Client: The target is an RNA pyrophosphohydrolase from Actinomycetes: MGVSCSFVCHDGDRRILLHQRGPKSRDSREMWDSGAGELAFGEDFEECVRREVEEEFGATVLDLVQLGVANIRRTKAGLRTHWVSVQFAVRVDPDRVKPSEPDHIRNLTWFGEGELPADLHPALPDLLARAAPHLGWAGTGNGAKGQADDPASGAARG

The starting minibinder is: MSEEEKQDRLFEFLQKAGEKARKLFEKLERGELTEEDREEVRRIQQEAIEKLSELPGPGAYTREELEQIYDEVPDEEWIEFFVKGGKVKWRRSR

The two are predicted to dock like this:
Amino acid sequence: MGVSCSFVCHDGDRRILLHQRGPKSRDSREMWDSGAGELAFGEDFEECVRREVEEEFGATVLDLVQLGVANIRRTKAGLRTHWVSVQFAVRVDPDRVKPSEPDHIRNLTWFGEGELPADLHPALPDLLARAAPHLGWAGTGNGAKGQADDPASGAARG
Amino acid sequence: MSEEEKQDRLFEFLQKAGEKARKLFEKLERGELTEEDREEVRRIQQEAIEKLSELPGPGAYTREELEQIYDEVPDEEWIEFFVKGGKVKWRRSR
Repeated sequence: MGVSCSFVCHDGDRRILLHQRGPKSRDSREMWDSGAGELAFGEDFEECVRREVEEEFGATVLDLVQLGVANIRRTKAGLRTHWVSVQFAVRVDPDRVKPSEPDHIRNLTWFGEGELPADLHPALPDLLARAAPHLGWAGTGNGAKGQADDPASGAARG
Repeated sequence: MSEEEKQDRLFEFLQKAGEKARKLFEKLERGELTEEDREEVRRIQQEAIEKLSELPGPGAYTREELEQIYDEVPDEEWIEFFVKGGKVKWRRSR
């Protein structure tokens, strides 16, 4: 069991940063994710977020907002683990972003509202719904119900 | 109860549990943890199960699953978990 931070980086201009998970995980392979990391003992959550953003994206946190807490189930090799994750929206300088682990991150891409890829990590939609007011996204929590045939979404299925 | 009220209750619980856990951690480091202290950890565990089982989310554990996991975790790991979890800030400011 553990305590983590989860975060979505944004540029302060309505775009979020996602990375595509590498091919090493059969369950999450090629899914798009925002970022997360384990809290070290003695570390507070802001310290954890700043460290993880630097480690994963080479970026300095300019601003951050605590969004809420999530109860996360993880199962690997038959072992169940439980995580309490504190969620953040994090502003970074988009010109300073780079992957710090190229072999583990396939793509690092900025997405605007309505441009999200189809294969999101299961925990990401709830995080984005909480972050949306801080991103300037007007359609918060909107799953594009009235746009089931969104061109990007339809193309991904096709 | 609204999702915002559930989050507020959880933040308050985590902070209070963290305050208790910090004192228990100091005793643990000195080898002074008593049986009464271990009973306190168990009381905190039971409240945690109740509150964490109320969180929505993908892959969230049920109450029964949390109880099983919590039964398998030593008191020392529980103390550390609550010290870490107690670092949350209660966002209600006004």

Consultant: All structures and binding changes here are computed predictions, not measurements.

Client: What happens with A60→S and K84→V? Binder loop residue A60 grazes target N71 and R73. K84, in helix 4, rests against target V3, L39 and F41 and hydrogen-bonds to L39's backbone.

Consultant: Predicted affinity falls sharply, and the binder cannot be reliably placed. Valine cannot make that side-chain hydrogen bond, which may matter, but either mutation could be responsible.

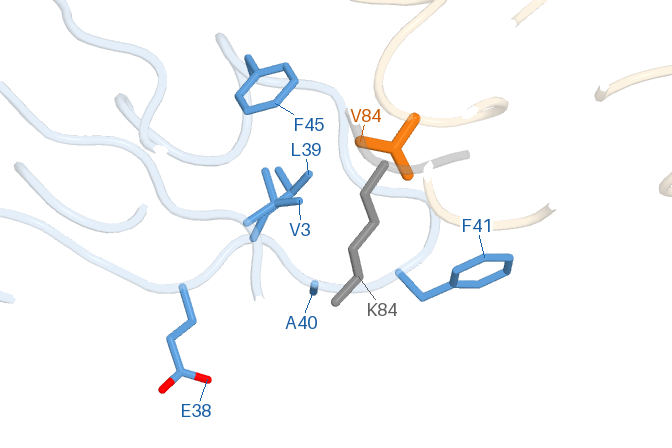
K84→V near target V3, L39 and F41, with the old side chain gray, the new one orange and target residues blue. In every panel, a dashed line is a polar contact in that particular model; the description keeps to bonds found in a majority of the models.

Client: And F81→W? This helix 4 phenylalanine sits against target M1, G2, V3 and V84.

Consultant: The design is predicted to bind much more weakly, with no dependable pose. The site probably fits a phenyl ring too closely to accept tryptophan.

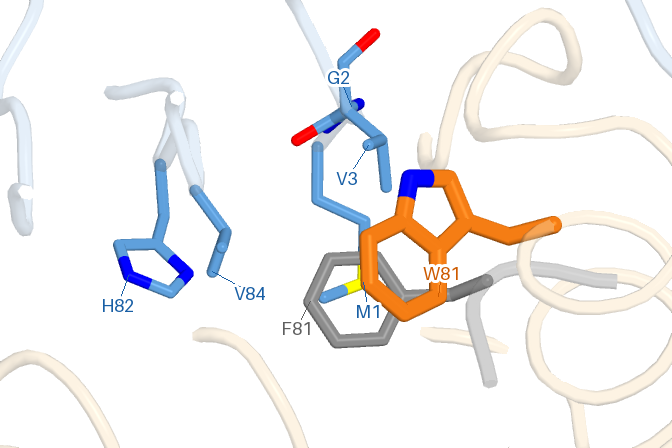
F81→W, overlaid on the earlier pose, near target M1, G2, V3 and V84.

Client: Next door, binder E80 lies against target F41. What about E80→V?

Consultant: Predicted affinity drops steeply, and the placement is uncertain. A greasier side chain might seem suited to F41, but valine is shorter and a poorer helix former, which may count for more.

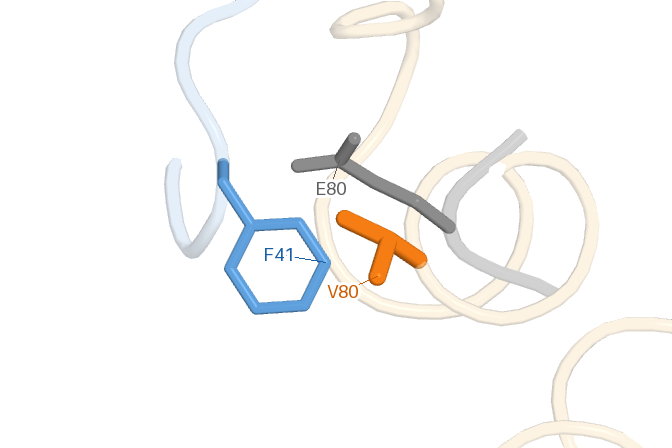
E80→V, overlaid on the earlier pose, beside target F41.

Client: In binder helix 1, Q7 touches target G68 and hydrogen-bonds to V69's backbone. How does Q7→T fare?

Consultant: It is predicted to bind more weakly, without a trustworthy pose. Threonine is polar, but probably too short to reach the strand's backbone.

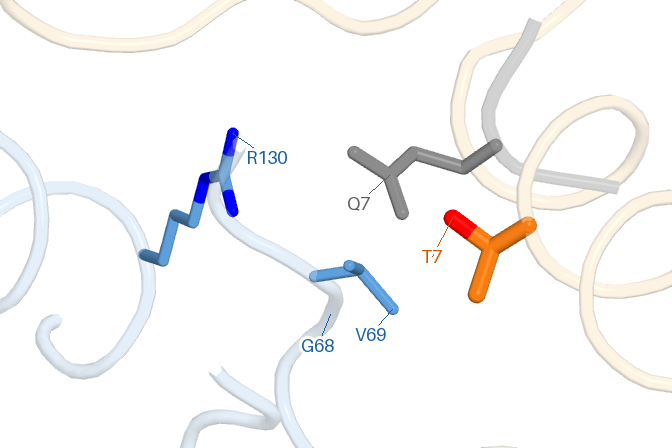
Q7→T near target G68, V69 and R130.

Client: What about Q7→L at that same contact, with A60→T beside target N71 and R73?

Consultant: Predicted affinity falls, and no clear arrangement emerges. Leucine cannot hydrogen-bond through its side chain, so both Q7 replacements fit a need for that bond, though A60→T may contribute.

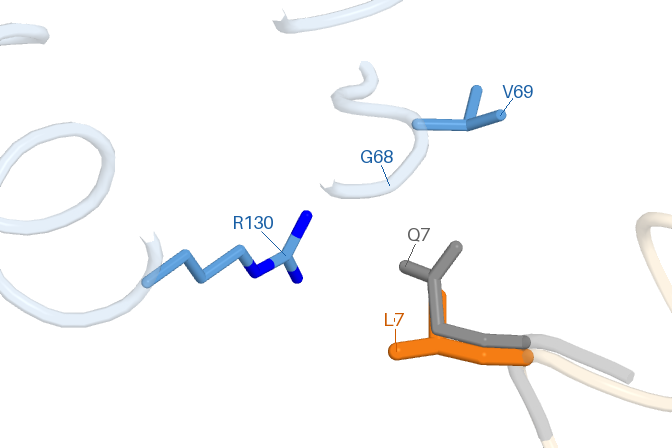
Q7→L, overlaid on the earlier pose, near target G68, V69 and R130.

Client: Take F25→W with K84→Y. Binder F25, in helix 1, meets target F41, as does K84, which also bonds to L39's backbone.

Consultant: This design is predicted to bind more weakly, and its position is unresolved. Two enlarged side chains may crowd the loop carrying F41, but their effects can't be separated.

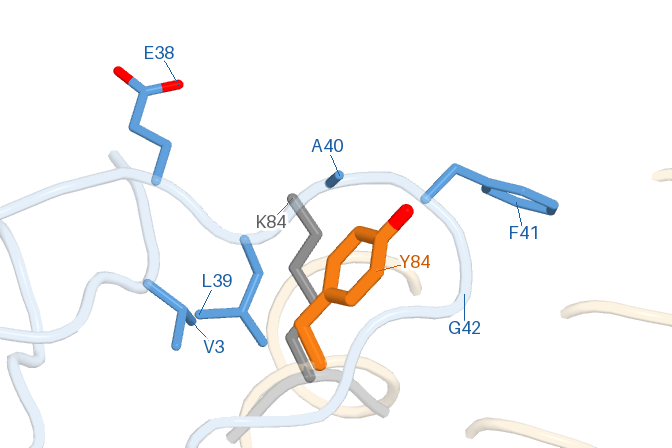
K84→Y near target V3, L39 and F41.

Client: How about L10→S and L66→N? Binder L10, in helix 1, touches target V69, and L66, in helix 3, touches target H82.

Consultant: Predicted affinity falls, with no credible pose. Both mutations replace a leucine with something smaller and polar, plausibly costing hydrophobic contact at either site.

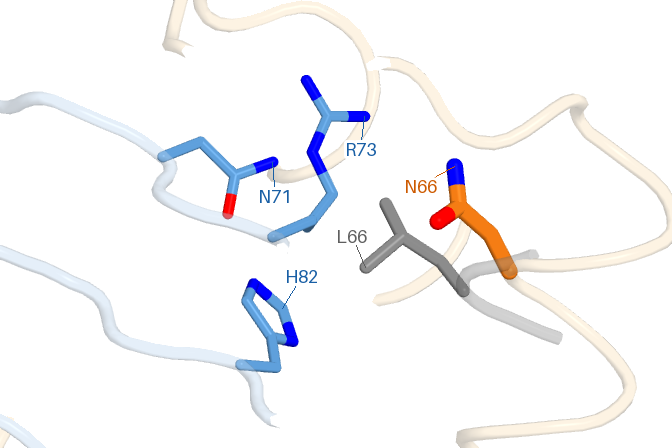
L66→N near target N71, R73 and H82.

Client: And F11→M with L52→F? Binder F11, in helix 1, covers target Q66, G68 and V69. L52, in helix 2, touches target V84 and bonds through its backbone to N71.

Consultant: The pair is predicted to bind more tightly and becomes the baseline. F52 keeps both contacts and adds target H82. M11 touches only V69, which binder L55 no longer packs against. The new ring may fill space beside H82, while flexible methionine may adapt better to the strand.

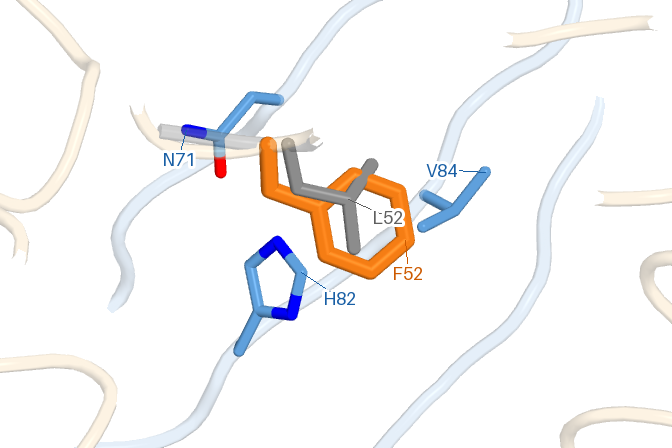
L52→F near target N71, H82 and V84.

Client: On that baseline, what does L66→Q do, where the leucine meets target H82?

Consultant: Predicted affinity falls a long way. Q66 leaves H82 and only brushes target R73. Although binder F52 gains packing with N71, binder G59 loses its backbone bond to R73, and Y61 loses target T81 and H82. The leucine probably supports that neighbouring binder loop too.

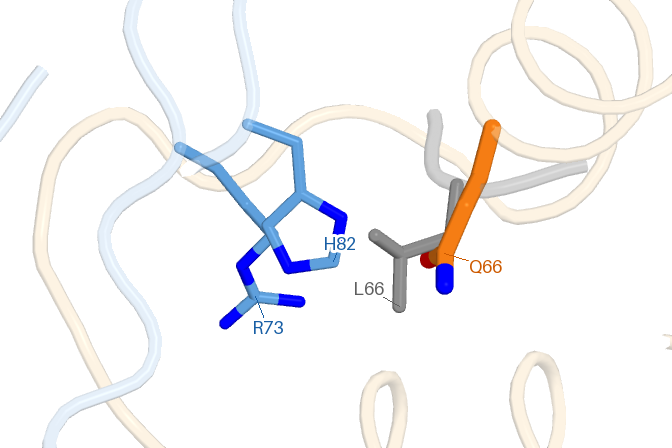
L66→Q near target R73 and H82.

Client: What about W78→M and K84→Q in helix 4? W78 touches target M1. K84 retains its target V3, L39 and F41 contacts and now has a salt bridge to E38.

Consultant: Predicted affinity rises, and both join the baseline. M78 still meets M1. Q84 gives up the salt bridge and L39 packing but keeps V3, F41 and the bond to L39's backbone. Elsewhere, binder M11 gains target G68 and F52 gains N71, while L55 loses N71 and Y61 loses R80. A slender hydrogen-bond donor may suit position 84 better than valine or tyrosine, even without charge, though M78 could explain the gain.

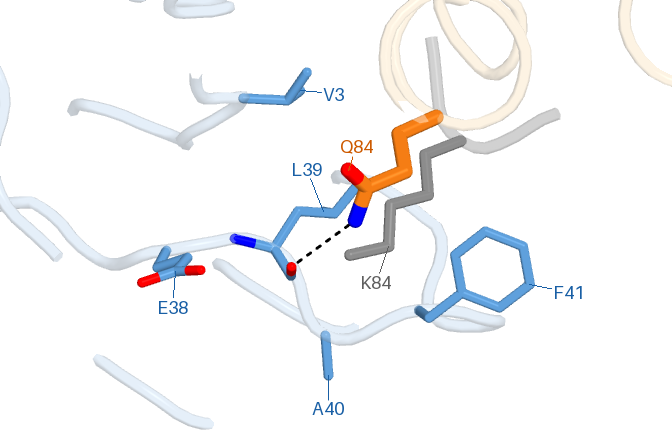
K84→Q near target V3, E38, L39 and F41.

Client: How do A60→E and F81→K fare? Binder A60 now bonds through its backbone to target R73, and F81 still meets target M1, G2, V3 and V84.

Consultant: The design is predicted to bind far more weakly, in a different pose. E60 bonds to the backbones of target R73 and T75 and forms a salt bridge with R74, but K81 merely skims M1. Replacing the ring with a charge at a hydrophobic site likely outweighs those polar contacts, although neither mutation is isolated.

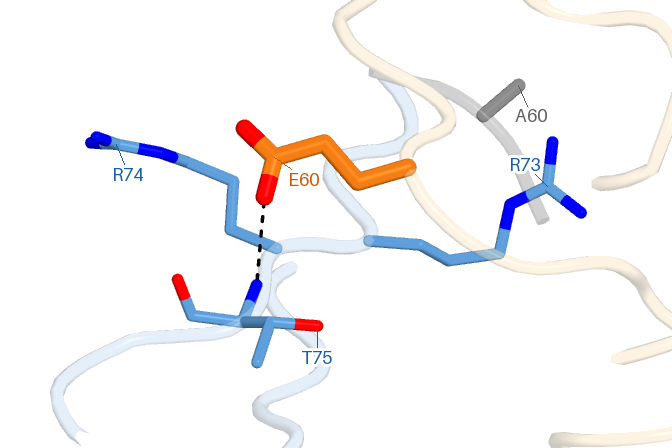
A60→E near target R73, R74 and T75, with the old binder overlaid on the new pose.

Client: Binder M11 now lies against target G68 and V69. What if M11→F restores the original?

Consultant: Predicted affinity falls markedly, so methionine matters in this baseline. F11 adds target Q66, but binder Q84 loses its bond to L39, K87 loses F45 and V88 loses V86. The rigid ring may nudge helix 4 out of place, so an extra local contact can be costly elsewhere.

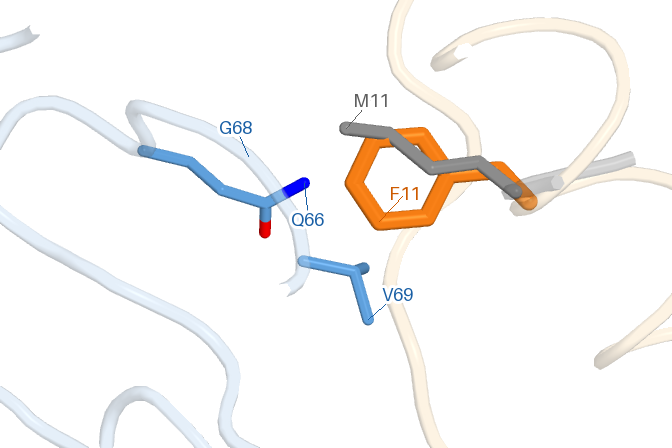
M11→F near target Q66, G68 and V69.

Client: And L66→G, at the contact with target H82?

Consultant: It is predicted to bind much more weakly, with no settled placement. Glycine removes the side chain and may loosen helix 3. All three replacements are consistent with a need for hydrophobic bulk here.

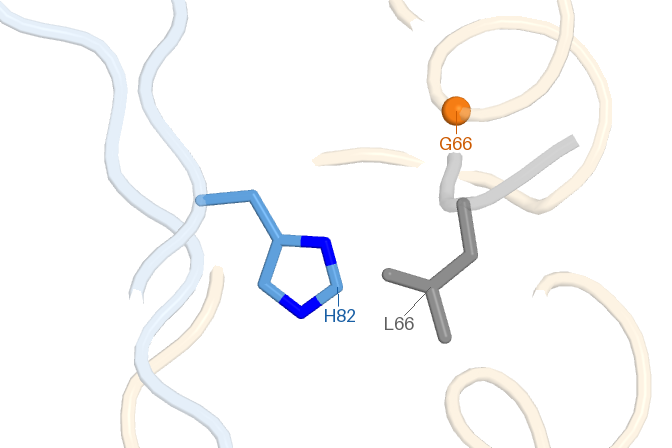
L66→G beside target H82.

Client: What about Y70→F with V88→Q? Y70, in binder helix 3, touches target M1 and H82 and hydrogen-bonds to H82. Binder loop residue V88 meets target F45 and V86.

Consultant: There is a large fall in predicted affinity, and the pose is unreliable. Phenylalanine lacks the bonding hydroxyl, and glutamine brings a polar group to a hydrophobic patch. Either could be the cause.

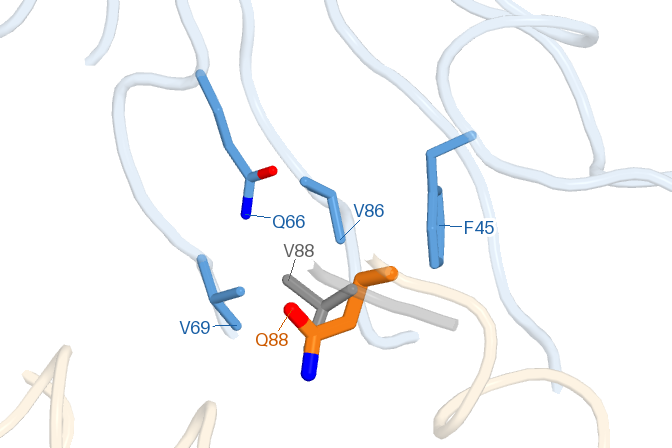
V88→Q near target F45 and V86.

Client: Binder loop residue L55 now only grazes target V69 and N71. What does L55→T do?

Consultant: The design is predicted to bind more tightly, and T55 enters the baseline. Its backbone hydrogen-bonds to N71, while binder E77 loses a bond to target M1's backbone. The leucine was making little contact, and a smaller residue may let the loop settle against N71.

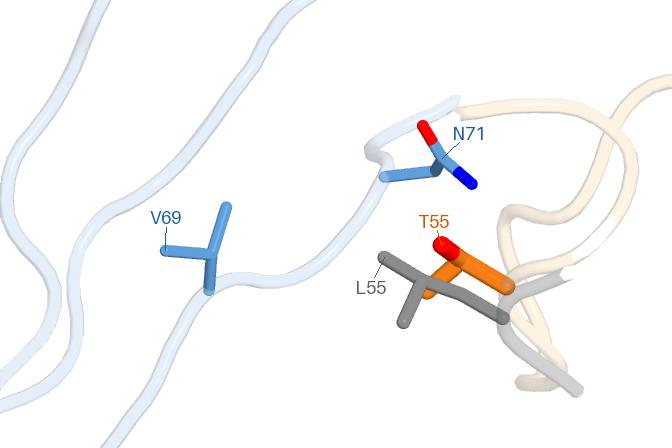
L55→T near target V69 and N71.

Client: And Y61→Q? This binder loop tyrosine lies against target R73, T81 and H82 and bonds to T81's backbone.

Consultant: Predicted affinity falls. Q61 touches target I72, R73 and H82 and bonds through its backbone to N71. Binder T55 and I69 gain packing on N71 and T81, respectively. However, the bond to T81 goes, as does binder A60's bond to R73. Tyrosine's broad ring and distant hydroxyl probably anchor the loop better.

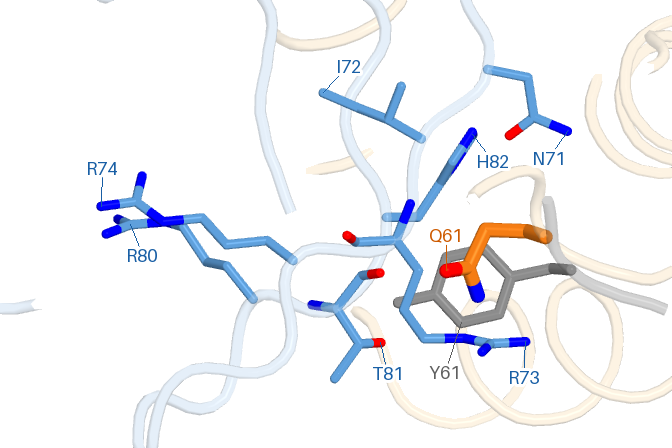
Y61→Q near target N71, R73, T81 and H82.

Client: How about F25→L with K89→E? Binder F25 rests on target F41. Binder loop residue K89 forms a salt bridge with target E46 and bonds through its backbone to Q66.

Consultant: This pair is predicted to bind more weakly. L25 hardly reaches F41, and E89 keeps the backbone bond but loses the salt bridge. Reduced aromatic contact and repulsion from E46 could each contribute.

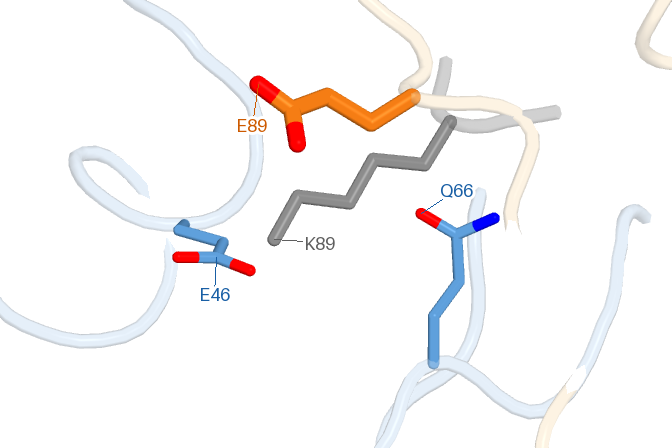
K89→E near target E46 and Q66.

Client: Which design comes out best overall?

Consultant: The one carrying F11→M, L52→F, L55→T, W78→M and K84→Q. It has a confidently modelled interface and is predicted to bind much more tightly than the start.

Its sequence is: MSEEEKQDRLMEFLQKAGEKARKLFEKLERGELTEEDREEVRRIQQEAIEKFSETPGPGAYTREELEQIYDEVPDEEMIEFFVQGGKVKWRRSR

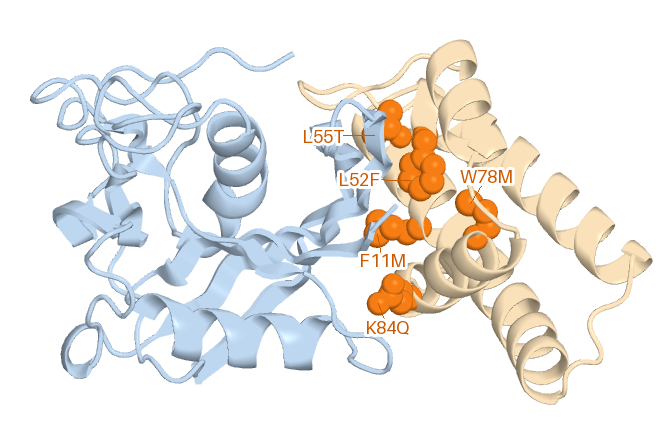
The final complex, with the target pale blue, the binder pale orange and side chains that differ from the start as orange spheres.

Client: So what does this target want from a binder?

Consultant: The predictions favor well-fitted hydrophobic side chains, with hydrogen bonds to the target's strands and loops. Single mutations support binder F81 against target M1, G2, V3 and V84, L66 and Y61 around target H82, and flexible M11 on target V69. They also favor Q7 reaching V69's backbone, small T55 beside target N71, and glutamate over valine at binder position 80.

Paired mutations give less certain support to aromatic binder residues F52 and Y70 at target H82 and F25 at target F41. The same goes for hydrophobic L10, M78 and V88, slender polar Q84 near target L39, and positive K89 opposite target E46.

The predictions argue against larger rings at binder positions 11 and 81, polar residues or glycine at 66, and shortening the side chains at 7 and 61. They also warn against accepting a new local contact that disturbs the rest of the interface.